Mutations in a minibinder designed against a Mycolicibacterium acyltransferase

Target sequence: MRWILMRVRVKDMQAPPFWIGQGFQLHVGPNAKLRGCNHLFIDRYNDWRIEGELIVGDNVRFAPKATLSVHSKVVLGDNSQFAECVSIHDNTHLGAENDVPFHFRPRDAAPIIVGQNVWVGAKATILMGVTIGDNVVVAANAVVTKDIPPGVIVGGVPARIIGKTVKEADPTAG

Starting binder sequence: MSKKEEQKELAEEILLNAIEWVKKKGGTKEEFLKKAREPDSNYQDALNEIGMTAKEFVEKYWK

Structure prediction before any mutation:
């Protein structure tokens, strides 16, 4: 199972649960651990670099041009969807070695956990160490730097709660 | 209900739902407290809106 994801090339992967769009770029490090589940859909021009552990739940969808960089652990819960140009990075070069150019600094990494039924809007960014609860909407262009409780809508840079995902059909509410 | 009262009610509902979510995943009070104590976080924003500490909220509502 995990070996299939390590060697995936576009268009020749038409069997359920996988659908892989044109131009998918997948880099898998020697110590990477990839787990996929049913109905994974990866649209065109996704770019994934996996050096750590990636766990993808059932019925997860990526729109075109999403970028994943996994050096620690990324978990993506069932039924979650990632819109165009979303960026998920569980690592950074901002370590404490001030006399070293950023590119040569050690990577800090911390897990990203995305819950079930999460919608991540176009061009949003999810940074290291973040846990996103179930039933969350991340607005387009948001930058998520802190944990998000379940059942909310967040937006902005840095992302903050702007509402709930529960739909209330009460037209008389003031 | 005033906008301020609506914001407090929203904040309380978010935190109560978060407690239930942590319990559903088999989590502990301490796991919730770790999230809720993170400075400048969405959890802290909600706690500040209702005027409670994370510990006070857990002691009152984590049953």

The site comprised target strand residues T131, I132, V152, R160, I161, G163 and K164, together with the loop segments G133 to D134, T145 to G151, and A159. It offered a nonpolar patch around P149, P150, V152 and I161, bordered by charged side chains. The binder had 63 residues, so every higher residue number belongs to the target. All structures and effects on binding were computed, and none was measured. Each round was compared with the working design, the best sequence up to that point.

In round 1, D40->Y was predicted to be harmful. D40 sat in the binder loop before helix 3 and hydrogen-bonded through its backbone to target R160. Tyrosine lost that bond and only grazed K146 and R160. The mutation also removed a negative charge near these basic residues, which may have contributed.

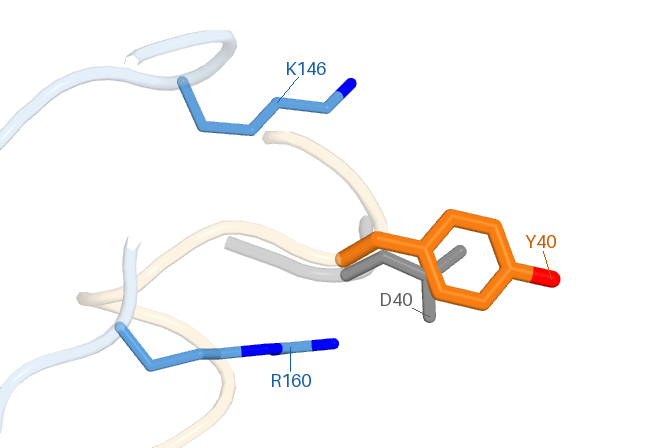
D40->Y beside target K146 and R160, with the old side chain in gray, the new one in orange and target residues in blue. The close-ups each come from a single predicted structure, whose polar contacts are dashed; the text counts only contacts that most of the models share.

Round 2 tested N42->F, which came out far behind in the prediction. N42, in helix 3, had hydrogen-bonded to the backbone of target D147 and I161 while resting against I161. With phenylalanine, the binder could not be placed reliably. The ring cannot make those bonds and was probably too large for the space.

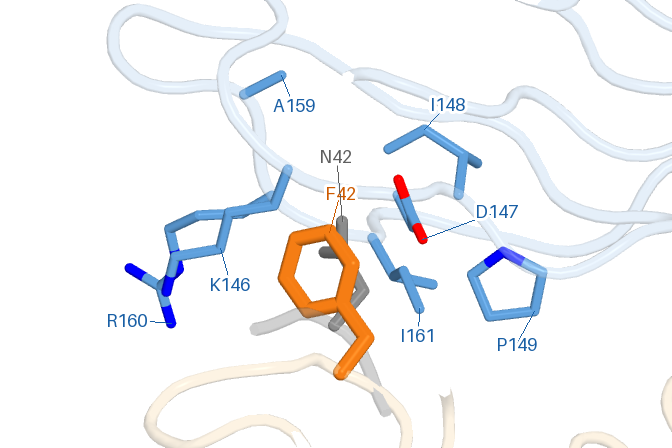
N42->F with target K146 to P149 and A159 to I161.

N17->L, in round 3, was strongly disfavored by the calculation. This helix 1 asparagine had only brushed target P150 and G151, yet the leucine variant gave no dependable model of the complex. Such light contacts did not explain so large an effect.

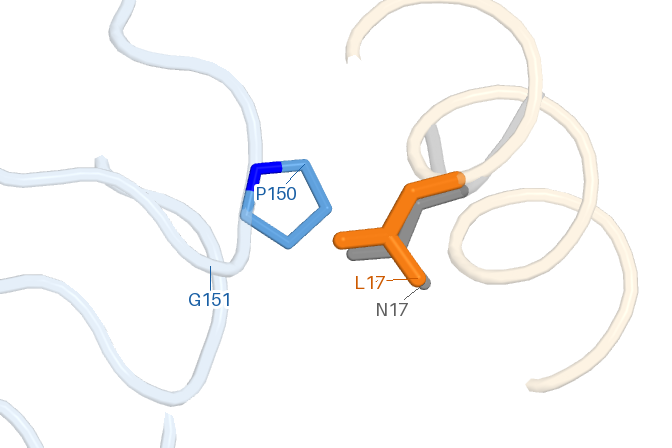
N17->L near target P150 and G151.

Computed binding went down sharply with I14->K in round 4. I14, in helix 1, had lain against target P149, V152 and I161, and its replacement left the binding mode uncertain. Lysine would bring a charge into this nonpolar patch, probably losing its water without gaining a partner.

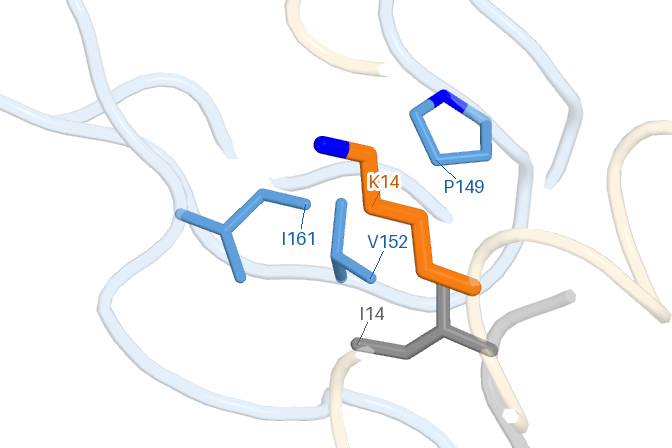
I14->K with target P149, V152 and I161.

Round 5 combined W21->Q/N42->F and scored far below the working design. W21, in helix 1, had covered target G133, D134 and P150 and hydrogen-bonded to D134. No reliable complex emerged, but N42->F alone had done the same, so the round revealed nothing separate about W21.

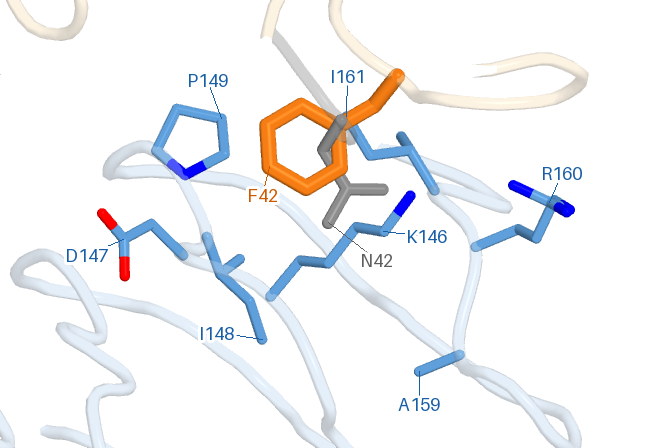
The N42->F mutation of this pair, with target K146 to P149 and A159 to I161.

In round 6, L10->E/E13->D was predicted to be helpful, and the pair entered the working design. Both helix 1 positions faced target K164. E10 lay against the lysine as leucine had, and D13 preserved the salt bridge made by E13. Extra negative charge near K164 was a plausible cause, although neither mutation was tested alone.

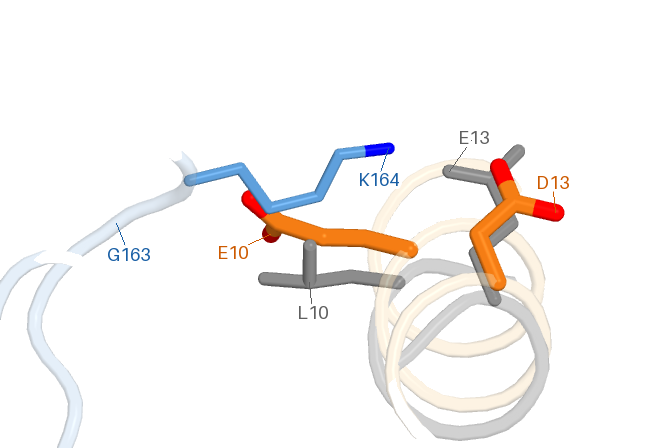
L10->E/E13->D beside target G163 and K164.

A18->D came out behind in the prediction for round 7. The helix 1 alanine had touched target P150, whereas aspartate touched both P149 and P150. Elsewhere, binder D40 gained a backbone hydrogen bond to K146 and N42 reached R160, but I14 lost contact with K164 and K35, in helix 2, lost its salt bridge to D147. Proline rings offer a carboxylate no hydrogen bond donor, which probably made the wider contact unrewarding.

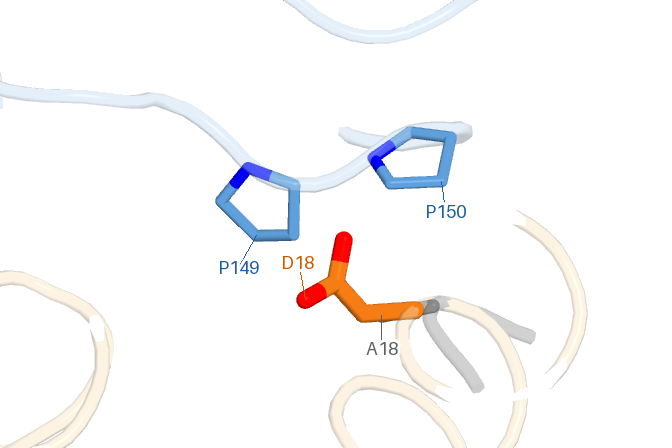
A18->D against target P149 and P150.

With A46->L in round 8, computed binding went up, and the leucine was retained. Alanine at this helix 3 position had made no lasting contact, while leucine reached target I161. Binder K35 also settled against D147, as I14 left I161 and E38 drew away from K146 and D147. The longer nonpolar side chain appeared to extend coverage of the hydrophobic patch.

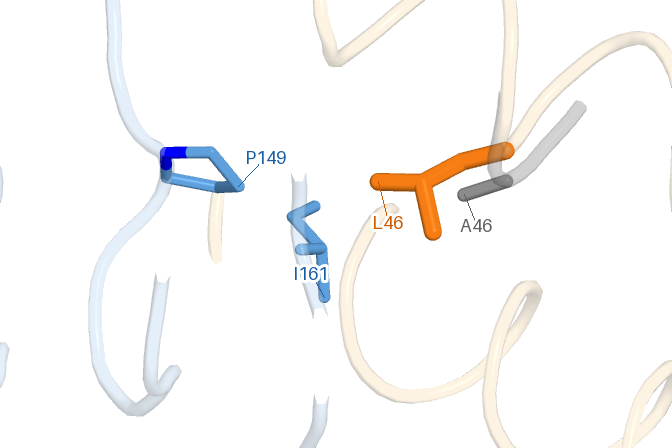
A46->L with target P149 and I161.

V22->I, tested in round 9, was favored by the calculation and carried forward. Neither side chain at this helix 1 position made steady contact with the target. However, binder loop residue E38 returned to K146 and hydrogen-bonded to the D147 backbone, despite the nearby like charge, while K35 kept only its salt bridge to D147. The added methyl group may have acted indirectly, by adjusting the binder's own packing.

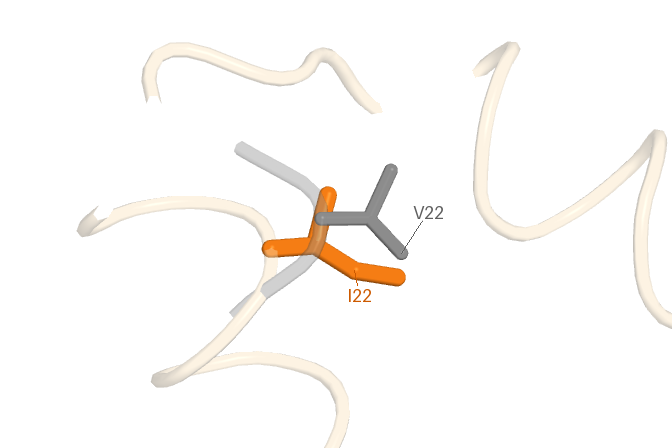
V22->I, with no target residue close enough to be drawn.

Round 10 introduced W21->Q/E38->N, which was predicted to be very harmful. Glutamine still touched target D134 and P150 but lost the G133 contact and the hydrogen bond to D134, and N38 made no steady contact. The K35 salt bridge disappeared, as did the backbone bonds from binder P39 to K146 and from D40 to R160. New links from binder K25 to D134 and from D40 to K146 evidently did not compensate. The loss could not be assigned to either mutation alone.

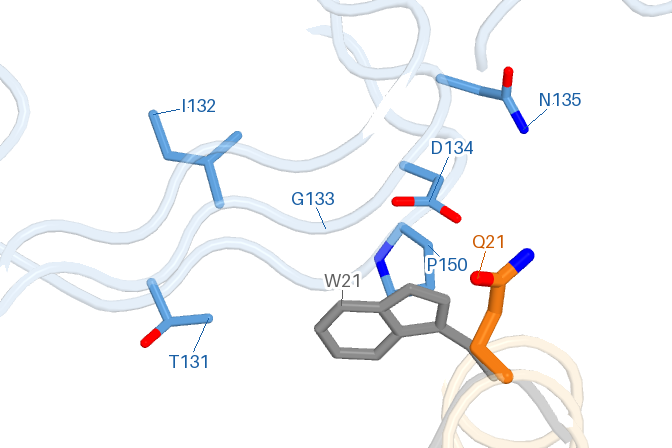
The W21->Q mutation of this pair, with target T131 to N135 and P150.

In round 11, E38->R scored far below the working design. Glutamate had rested against target K146 and bonded to the D147 backbone. Arginine instead formed a salt bridge with D147 and a hydrogen bond to the G129 backbone. These looked attractive, but the original contacts may have mattered more, and a positive charge beside K146 may have carried its own cost.

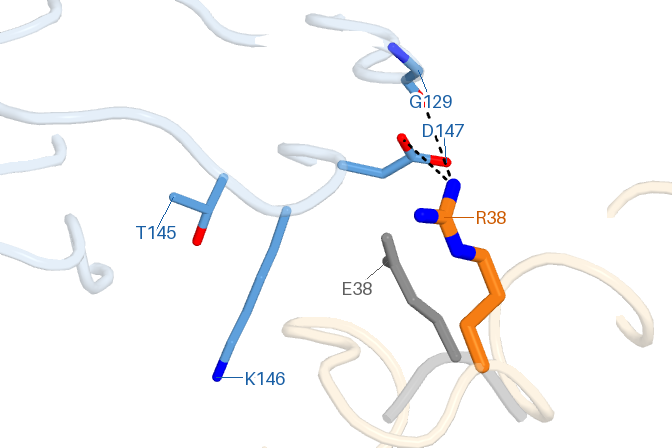
E38->R with target G129, T145, K146 and D147.

The calculation strongly disfavored Y43->S/L46->F in round 12. In helix 3, Y43 had lain over target D147 and P149, and L46 over I161. The double mutant had no well-defined position on the target. Serine removed a broad aromatic surface and phenylalanine may have crowded I161, but these effects were not separated.

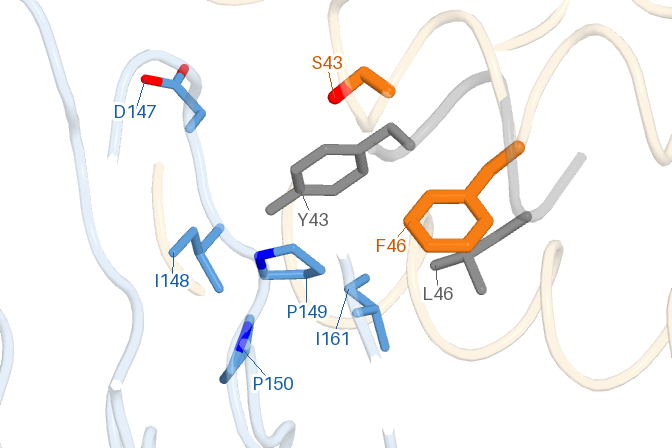
Y43->S/L46->F with target D147 to P150 and I161.

L16->K was predicted to be harmless in round 13, scoring about level with the working design, which stayed unchanged. Neither residue at this helix 1 position engaged the target steadily. The backbone bond from binder D40 to R160 was lost without evident cost.

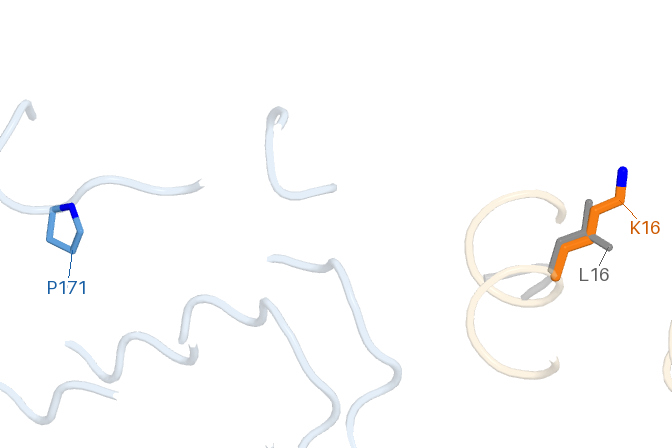
L16->K with target P171.

In round 14, A18->Y sent computed binding steeply down. Tyrosine touched target P150 as alanine had, and binder N17 gained a hydrogen bond to the P150 backbone. However, E38 lost its hold on K146 and D147, and P39 lost its backbone bond to K146. Together with the aspartate result, this suggested that larger side chains here disturbed the seating of the binder.

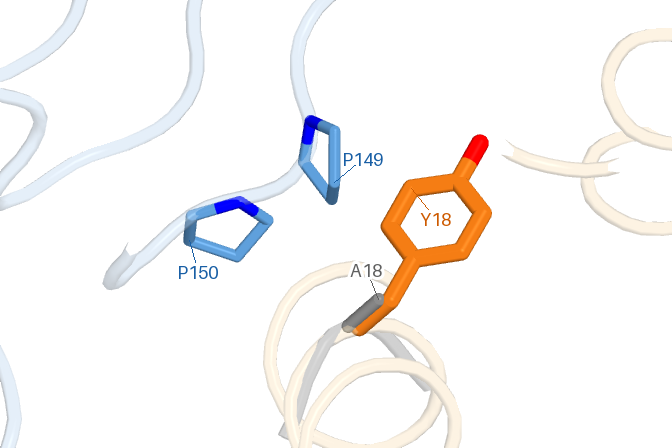
A18->Y against target P149 and P150.

D40->W, in round 15, came out behind in the prediction. Tryptophan kept the backbone hydrogen bond to target R160, although binder E38 lost its bond to the D147 backbone. Preserving the R160 bond was therefore not enough, which pointed to a role for the aspartate side chain itself.

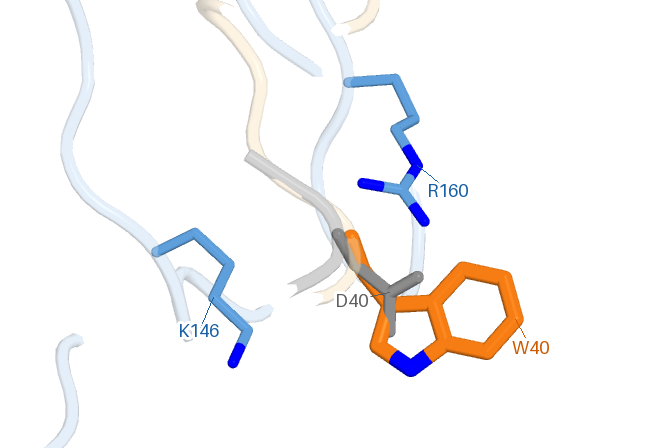
D40->W beside target K146 and R160.

Round 16 tested Y43->F, and computed binding went down. Phenylalanine kept the contacts with target D147 and P149 and added I148. Binder W21 reached T131 but lost its hydrogen bond to D134. The tyrosine hydroxyl had no identified partner on the target, so any benefit from it may have been indirect.

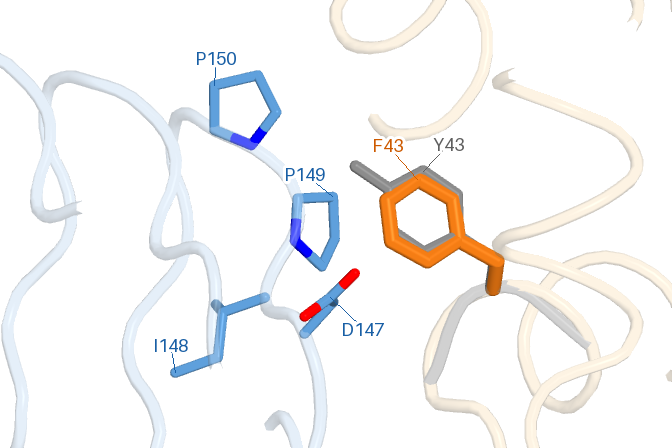
Y43->F with target D147, I148, P149 and P150.

E20->A/E38->D was disfavored by the calculation in round 17. Position 20, in helix 1, had no steady target contact before or after. The shorter D38 formed a salt bridge with target K146 but lost the hydrogen bond to the D147 backbone, and binder P39 lost its bond to K146. Glutamate's reach may have mattered, although an effect of E20->A could not be excluded.

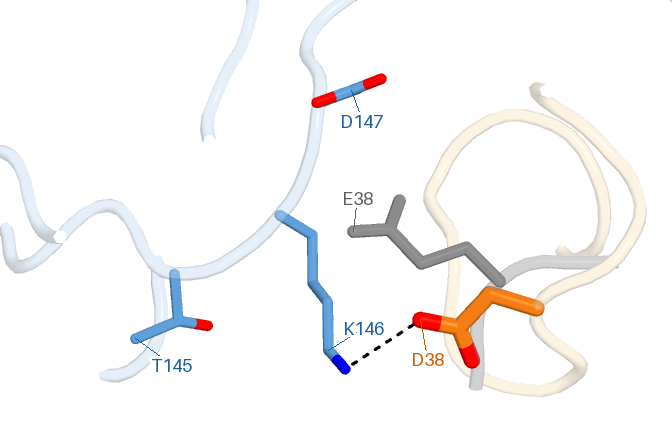
The E38->D mutation of this pair, with target T145, K146 and D147.

In round 18, D40->S scored below the working design. Serine lost the backbone bond to target R160 and only skimmed K146. Since small and large neutral replacements had all fallen behind, bulk was an unlikely common cause. Aspartate's charge, or its influence on the loop's shape, fitted the results better.

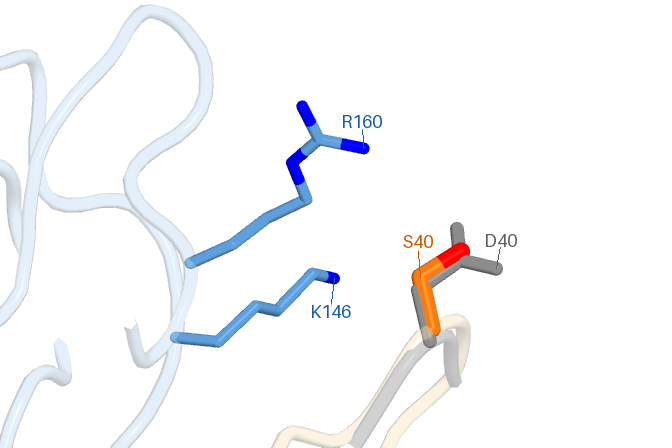
D40->S beside target K146 and R160.

L46->H, in round 19, was predicted to be strongly harmful. Histidine still touched target I161, but the helix 1 contacts shifted. Binder I14 moved from P149 to I161, A18 moved from P150 to P149, and W21 gained T131 while losing its bond to D134. A polar, rigid ring was probably a poorer partner for I161 than leucine.

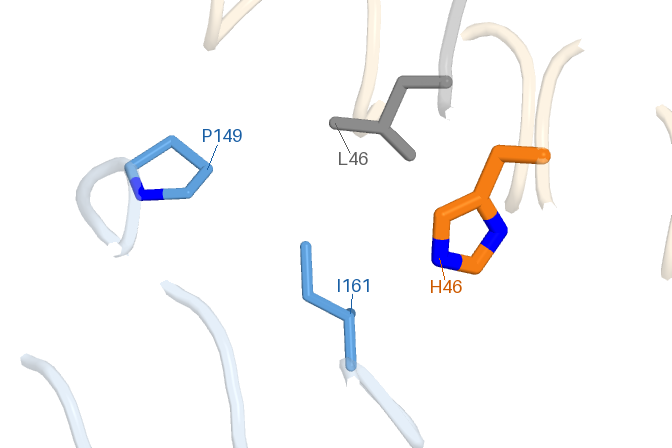
L46->H with target P149 and I161.

The best design overall was that of round 9, carrying L10->E/E13->D/V22->I/A46->L. It came out far ahead of the starting binder in the prediction, and its interface was modelled with confidence.

Final binder sequence: MSKKEEQKEEAEDILLNAIEWIKKKGGTKEEFLKKAREPDSNYQDLLNEIGMTAKEFVEKYWK

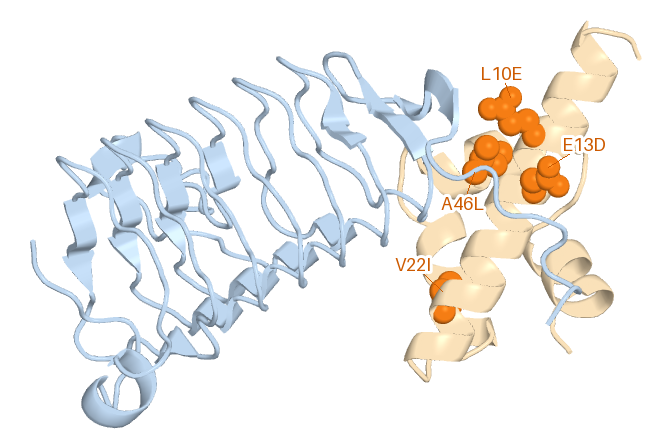
The whole final complex, with the target in pale blue, the binder in pale orange and the side chains that differ from the start as orange spheres.

Overall, the predictions favored a binder that covered the target's P149, P150, V152 and I161 patch with closely fitting nonpolar side chains: isoleucine at 14, a small alanine at 18 and leucine at 46. Tyrosine was preferred at 43 over D147 and P149, and asparagine at 42, where it bonded to the target backbone. W21 spanned G133, D134 and P150, although it was never mutated alone. At the rim, the calculation favored acidic residues near the target's basic ones, with E10 and D13 as a pair at K164, E38 at K146 and D40 near R160, while binder K35 paired with D147. Isoleucine at 22 and asparagine at 17 were also preferred despite little or no direct contact. The predictions argued against charged or polar groups at 14, 18 and 46, bulky rings at 18 and 42, arginine at 38 and loss of the aspartate at 40.